# Side-chain substitutions in an antibody against GvpO

The target is the gas vesicle synthesis protein GvpO from Clostridium.

Target sequence (residues cited without a prefix): MLMVSIINSVNKFFEEVLEEKCRILGVVKDGENWKSICEVQIDPEYTTRKGIGDMVEIYNVYLDDKQEIVGYEVVSTQRRAMENNGFI

Starting antibody Fv (heavy chain H: and light chain L:, each numbered sequentially): VH: EVQLVESGGGLVQPGGSLRLSCAASGFSIYLATIHWVRQAPGKGLEWIGEIDGTTLTTNVHEKFKDRFTISVDKAKNSAYLQMNSLRAEDTAVYYCTRFWFNLNTGEEVAVWGQGTLVTVSS VL: DIQLTQSPSSLSASVGDRVTITCRASESVLLNRRNRLQWYQQKPGKAPKLLIYAASKLASGVPSRFSGSGSGTDFTLTISSLQPEDFATYYCQQSVTGITFGQGTKLEIK

Predicted structure:
Amino acid sequence: MLMVSIINSVNKFFEEVLEEKCRILGVVKDGENWKSICEVQIDPEYTTRKGIGDMVEIYNVYLDDKQEIVGYEVVSTQRRAMENNGFI
Amino acid sequence: EVQLVESGGGLVQPGGSLRLSCAASGFSIYLATIHWVRQAPGKGLEWIGEIDGTTLTTNVHEKFKDRFTISVDKAKNSAYLQMNSLRAEDTAVYYCTRFWFNLNTGEEVAVWGQGTLVTVSS
Amino acid sequence: DIQLTQSPSSLSASVGDRVTITCRASESVLLNRRNRLQWYQQKPGKAPKLLIYAASKLASGVPSRFSGSGSGTDFTLTISSLQPEDFATYYCQQSVTGITFGQGTKLEIK
């Protein structure tokens, strides 16, 4: 129930505000707040032009104790999450 | 209040090592990405690398990868820059910083520390 | 690495002047429909302060005389009516892969 609410809020945020589809890699609790780790596919036209493989941009999305999104940061550009980056 | 405070700078001889600290307050470093940036006297800003405090994934610029390492300590709410094999050209003010987008204000926020000076000299 | 080249490297101007600083990227910083380009102001002895993000959006507390424009590889920071407190060095910065700063533009007030 609570985890479903977080997932729905994050997906809605990406679709409505960033106009991107995301893949949620994990959700981490900090006290009463939450952080969701998300990936967004880098435009295939860009990666083809650069001759680089399938790449993603990693986002940290922050939620408050009411599961409302309060902010985000762009972490990095990486190869799609086959590197076994940890998350909970 | 959100703050970053750098420390650990000083005078070191060429070939020496130094560890800089970046103490965070007002937020959990475990939930943030911290960047290190340096500025040589009279010169521009140069990005060194970053660490995601949650995953501990680092991204260090190729120029520094073999000499500099970035880490975090959750218990101390701090990030670190370990610098080895220091050279005269590493003389600079070193900053830690966090960038994030605040949806409540609709604005990108950049938090910078005050900087700590490293001098590499014989 | 994406290289950022600013022009000019330095300039002098009078209070009230319109000032334009350009930043050219070695490759496009337009990624997923957003320009990953920021402008910073740095005064001597101080940490940089964010002025503009996403090429054209004004950061909180930044006077409206500052504006940014451009897309892809060519970007401009404009100060519409220069004030004495605008004496500083200005940097553009990209965040597509890693982070790169321009070499800086030193603005001296007359």

All structures and binding effects here are computed, and only experiment could confirm them.

## H:S28T, H:T57S, H:L103Y and L:R34W

In summary, this mutant is a predicted setback, and the starting design remains the incumbent. Originally H:Leu103 packs against Phe13, Ile69, Val70 and Gly71, and L:Arg34 hydrogen-bonds to Tyr59, while the other two positions make little contact. Bulky aromatics may fit poorly, but the mutant cannot be docked reliably and no single cause can be assigned.

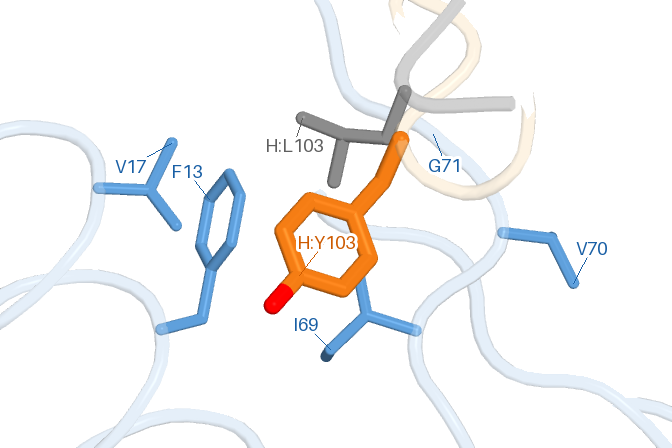
H:L103Y near Phe13, Ile69, Val70 and Gly71, with the old side chain gray, the new one orange and target residues blue. The close-ups each come from a single predicted structure, whose polar contacts are dashed; the text follows the consensus of the predictions, so the two can differ.

## H:D52E

With H:D52E, predicted binding appears enhanced. In CDR-H2, glutamate keeps the aspartate's salt bridge to Lys35, adds a hydrogen bond to Asn60 and packs against Val75. Nearby, H:Leu31, H:Thr33 and H:Thr54 gain contacts with Lys35, Val75 and Ile37, respectively. The extra methylene probably lets the same charge reach further across the target's strands. This mutant becomes the incumbent.

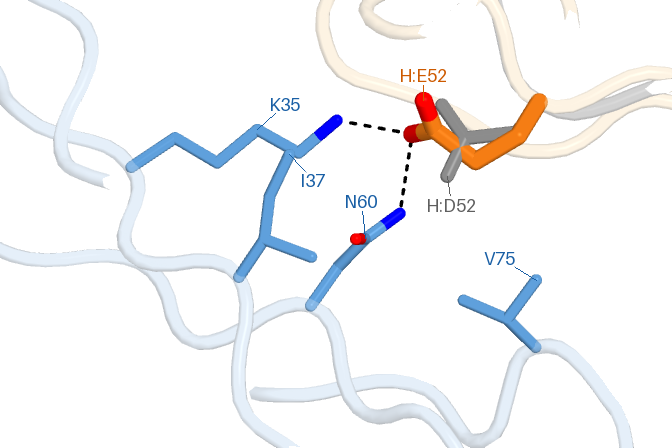
H:D52E with Lys35, Ile37, Asn60 and Val75.

## H:T33I

For H:T33I, the predicted call is no real change. The CDR-H1 threonine makes a backbone hydrogen bond to Glu73 and rests against Val75. Isoleucine packs against both but loses the bond, apparently an even trade, and is not kept.

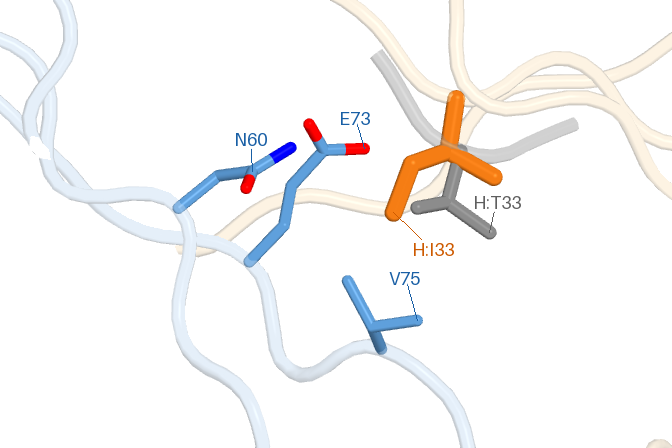
H:T33I with Asn60, Glu73 and Val75.

## L:L31Q

L:L31Q amounts to a neutral change in the prediction. The CDR-L1 leucine lies against Ile42 and Tyr46; glutamine keeps Ile42 and exchanges Tyr46 for a hydrogen bond to Glu57. Elsewhere L:Arg33 gains a salt bridge to Glu20, while L:Asn32 and L:Arg34 lose hydrogen bonds. Gains and losses seem to cancel, and leucine stays.

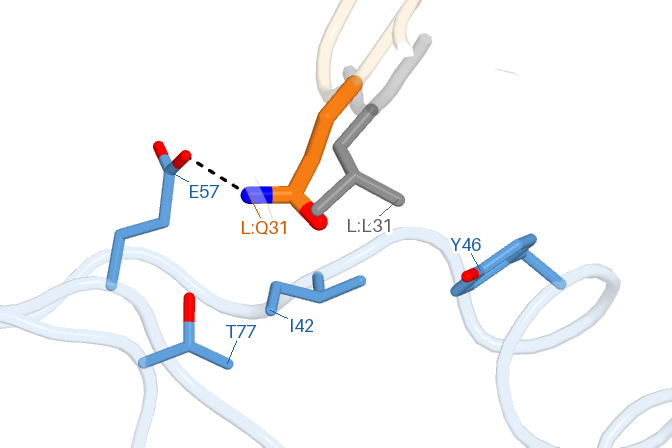
L:L31Q with Ile42, Tyr46, Glu57 and Thr77.

## L:V96D

In the presence of L:V96D, modelled binding appears unaffected. This CDR-L3 position gives up a backbone hydrogen bond to Thr77 for a hydrogen bond to Tyr46 and a salt bridge to Lys50. Charged groups must shed water to pair, which may explain the lack of net gain. Valine is retained.

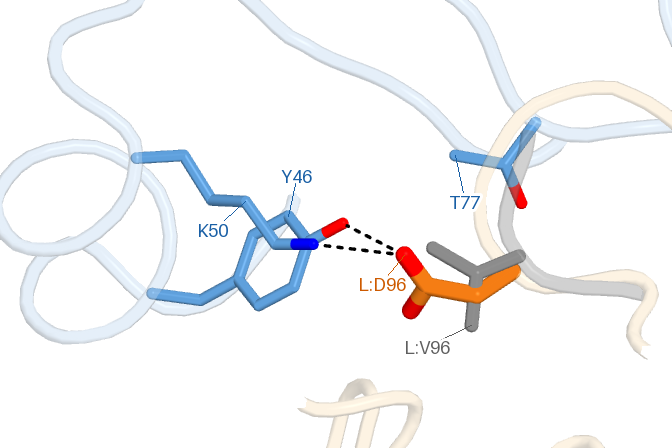
L:V96D with Tyr46, Lys50 and Thr77.

## H:T54S, H:R98K, H:F101L and L:V96L

The predicted call for this mutant is reduced binding, and it is set aside. Each substitution looks conservative, yet each alters an engaged residue: H:Thr54 bonds to Lys35, H:Arg98 to Tyr62 and Glu73, H:Phe101 to Tyr72, and L:Val96 to Thr77. Lysine, for instance, keeps arginine's charge but not its forked hydrogen-bonding group. No dependable model of the complex emerges to show which change matters.

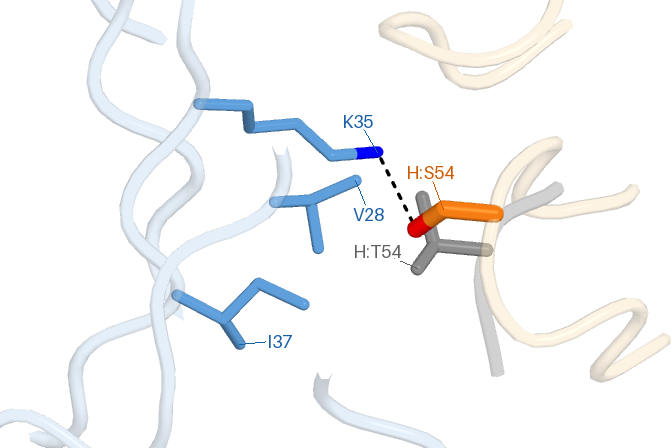
H:T54S with Val28, Lys35 and Ile37.

## H:T105L

Overall, H:T105L is a large predicted improvement and becomes the incumbent. Neither threonine nor leucine at this CDR-H3 position touches the target consistently. L:Arg33 gains a salt bridge to Glu20, but H:Thr33, H:Trp100 and L:Arg34 each lose contact elsewhere. These shifts do not explain the gain; an effect on loop conformation is only a conjecture.

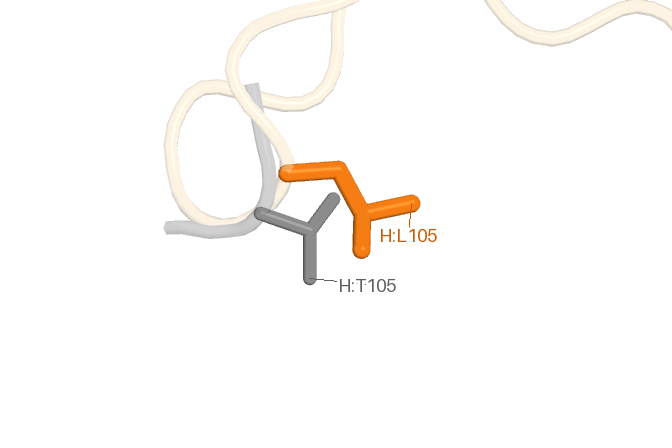
H:T105L, with no target residue close enough to draw.

## L:A59Q

With L:A59Q, computed binding appears unchanged. Neither side chain engages the target from this CDR-L2 position, so the added amide has no partner there. The incumbent stands.

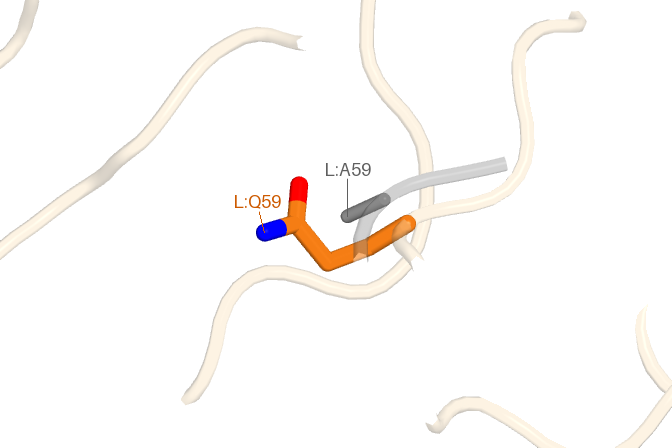
L:A59Q, with no target residue within drawing range.

## H:L31W, H:F99N, L:L31K and L:V96A

Here the prediction is sharply reduced binding, and the mutant is dropped. H:Trp31 adds a hydrogen bond to Asp30 and packs against Asn33 and Tyr62, but loses the leucine's hold on Lys35. L:Lys31 lets go of Tyr46, and the salt bridge from L:Glu27 to Lys50 disappears. H:Asn99 only grazes Glu73, as phenylalanine did, and L:Ala96 keeps the bond to Thr77. Losing both lysine contacts may contribute, though no substitution is isolated.

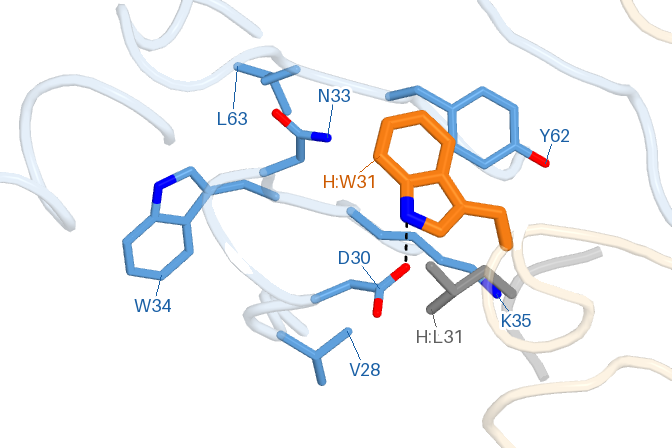
H:L31W with Asp30, Asn33, Lys35 and Tyr62.

## L:T97I

In sum, L:T97I is predicted to be neutral. Isoleucine packs against Thr77, where the CDR-L3 threonine made no lasting contact. The added surface seems too small to matter alone, and the incumbent is unchanged.

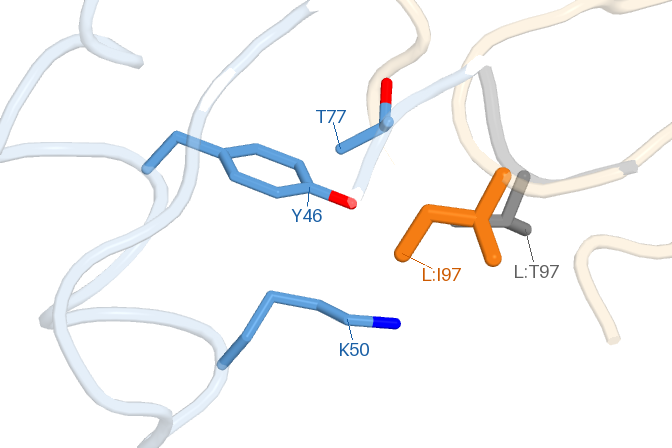
L:T97I with Tyr46, Lys50 and Thr77.

## H:T54L

In the presence of H:T54L, predicted binding appears greatly diminished. Leucine packs against Val28 and Ile37 but cannot replace the threonine's hydrogen bond to Lys35, although the backbone of H:Tyr30 now bonds to that lysine. A small polar group probably suits this spot better than a larger hydrocarbon beside the charge. Threonine stays.

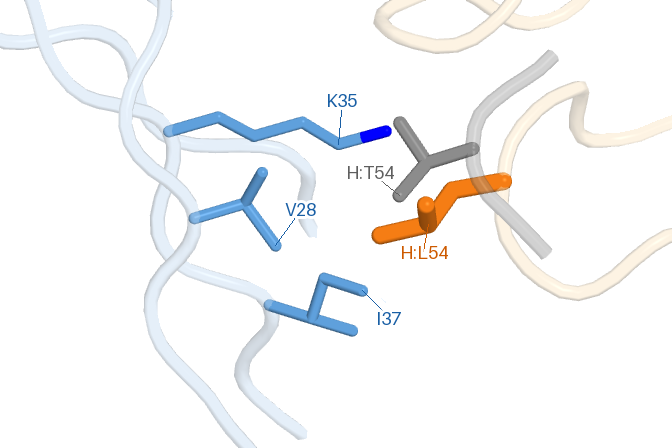
H:T54L with Val28, Lys35 and Ile37.

## H:E50Q, H:T54R, H:F101Y and L:R34Y

The predicted call is much weaker binding, and the incumbent holds. Beforehand, H:Glu50 and L:Arg34 only brush the target, while H:Phe101 pairs with Tyr72 and H:Thr54 bonds to Lys35. H:Arg54 would place a positive charge beside that lysine, a plausible liability, but without a trustworthy bound structure this remains a guess.

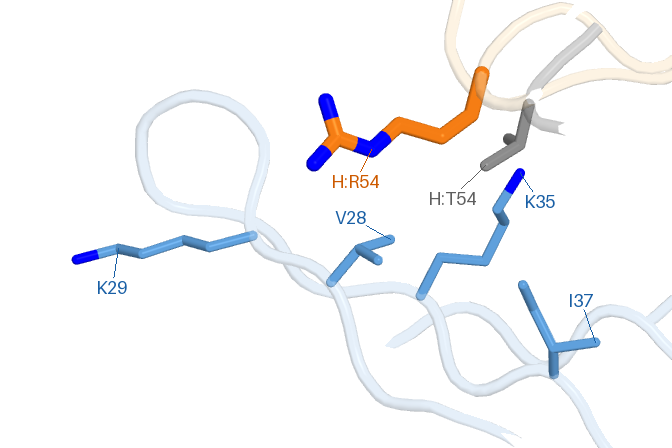
H:T54R with Val28, Lys29, Lys35 and Ile37.

## H:W100Q, H:F101M, H:L103V and L:S28F

Taken together, these substitutions are a large predicted setback and are not kept. H:Met101 and H:Val103 lose the backbone hydrogen bonds to Tyr72 and Val70, along with the close packing there. H:Gln100, like the tryptophan, makes only glancing contact, and L:Phe28 gains a backbone bond to Tyr46. The loosening of CDR-H3 from the target strand is the likeliest cause, suggesting that side chains help hold backbone pairing in place.

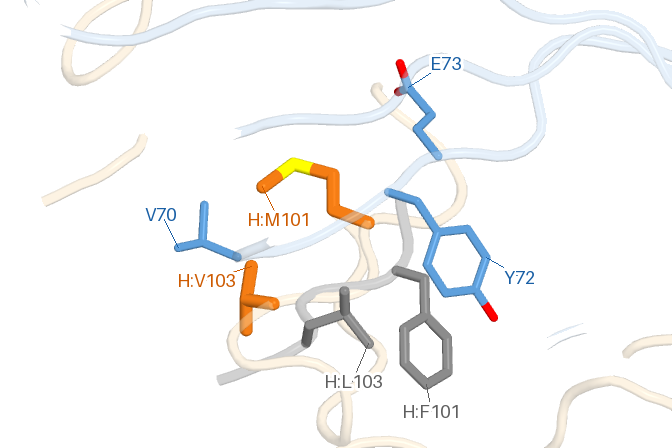
H:L103V and H:F101M with Val70, Tyr72 and Glu73, the old binder superposed on the new pose.

## L:R33K

With L:R33K, modelled binding appears much the same. Arginine bonds to the Glu19 backbone and forms a salt bridge with Glu20, whereas lysine makes no persistent contact. These links to a target loop evidently contribute little, though the incumbent keeps its arginine.

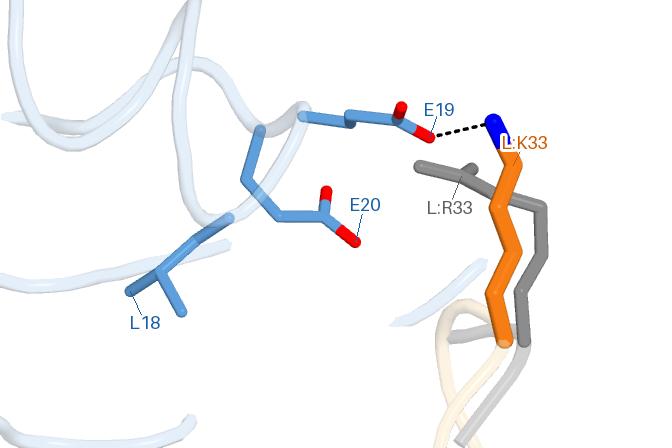
L:R33K with Leu18, Glu19 and Glu20.

## H:G106D

For H:G106D, the prediction is no effect on binding. Neither glycine nor aspartate holds a contact with the target from this part of CDR-H3. The charge seems tolerated but is not carried forward.

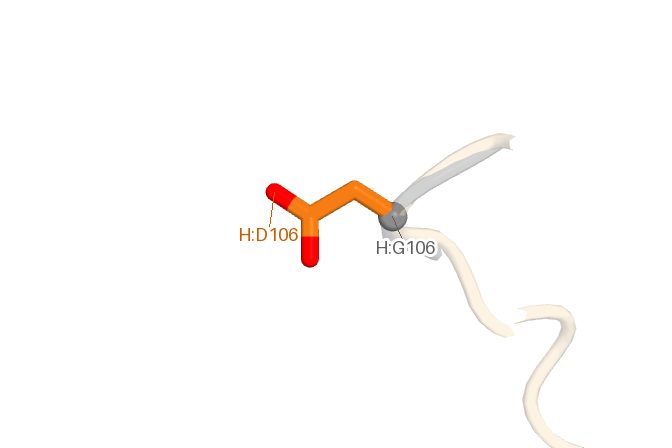
H:G106D, with no target residue near enough to show.

## H:F101Y, L:N32L, L:A59Q and L:T97I

In summary, this mutant is a predicted improvement and becomes the incumbent. H:Tyr101 preserves the backbone pairing and packing with Tyr72. L:Leu32 trades the asparagine's hydrogen bonds to the Gln41 and Asp43 backbone for packing against Val40 and Glu57, and still touches Glu20. Its neighbors also gain: L:Arg33 forms a salt bridge with Glu19, and L:Arg34 recovers its bond to Tyr59. L:Ile97 meets Thr77, while L:Gln59 stays clear of the target.

Because L:A59Q and L:T97I are each neutral alone, the other two are the likelier contributors, but neither is tested singly and the substitutions may cooperate.

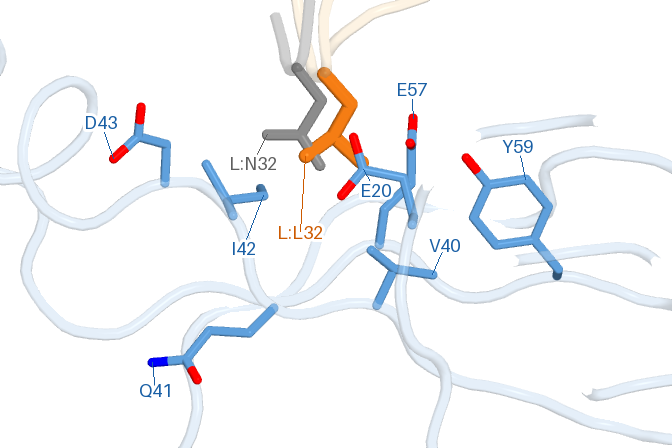
L:N32L with Glu20, Val40, Gln41, Asp43 and Glu57.

## H:L103P

With H:L103P, predicted binding appears strongly diminished. Proline still touches Val70 and Gly71 but loses Phe13, Ile69 and the backbone hydrogen bond to Val70. It lacks both an amide hydrogen and leucine's reach, and it constrains the loop, which probably explains the loss. Leucine is retained.

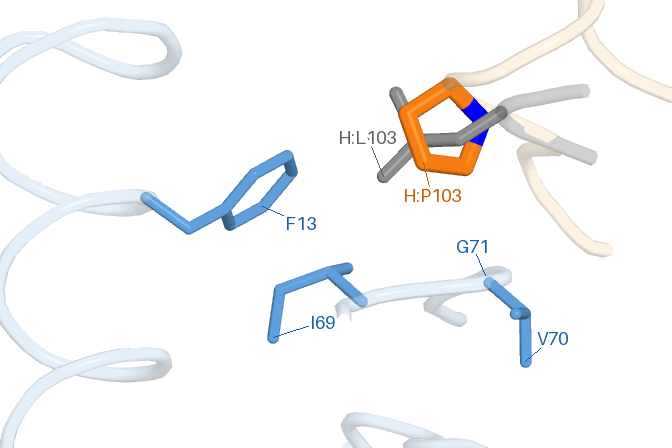
H:L103P with Phe13, Ile69, Val70 and Gly71.

## The resulting design

The best design carries H:D52E, H:F101Y, H:T105L, L:N32L, L:A59Q and L:T97I. It is predicted to bind far better than the starting antibody, and its interface is modelled with confidence.

Final sequence: VH: EVQLVESGGGLVQPGGSLRLSCAASGFSIYLATIHWVRQAPGKGLEWIGEIEGTTLTTNVHEKFKDRFTISVDKAKNSAYLQMNSLRAEDTAVYYCTRFWYNLNLGEEVAVWGQGTLVTVSS VL: DIQLTQSPSSLSASVGDRVTITCRASESVLLLRRNRLQWYQQKPGKAPKLLIYAASKLQSGVPSRFSGSGSGTDFTLTISSLQPEDFATYYCQQSVIGITFGQGTKLEIK

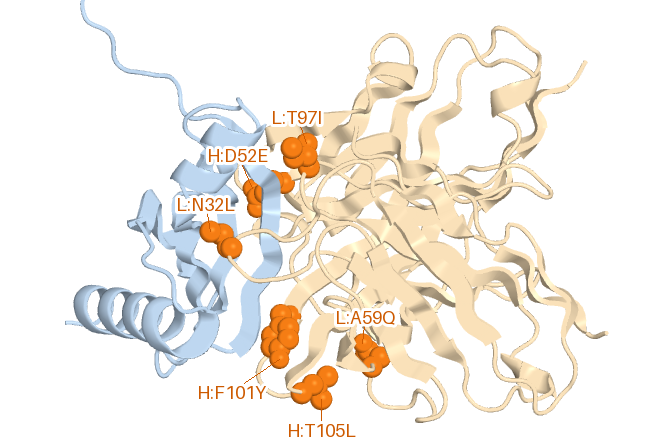
The final complex, with the target pale blue, the binder pale orange and side chains that differ from the start as orange spheres.

## What GvpO asks of a binder

The predictions favor a CDR-H3 paired backbone to backbone with Val70 and Tyr72, with an aromatic ring at H:101 and leucine at H:103 reaching Phe13 and Ile69. Alongside, H:Arg98 engages Tyr62 and Glu73. Leucine is also strongly favored at H:105, for reasons the contacts leave open.

Around Lys35, the models prefer polar partners: glutamate at H:52, long enough to reach Asn60 despite lying near the like charge of Glu73, and threonine at H:54. The light chain supplies packing from L:Leu31 and L:Leu32 and salt bridges from L:Glu27 to Lys50 and L:Arg36 to Glu57. Positions H:33, L:31, L:33, L:96 and L:97 each accept a substitution with little computed effect.

The clearest things to avoid are proline at H:103 and leucine at H:54. Changing several engaged residues at once is also usually disfavored in these predictions, and an added contact does not by itself imply stronger binding.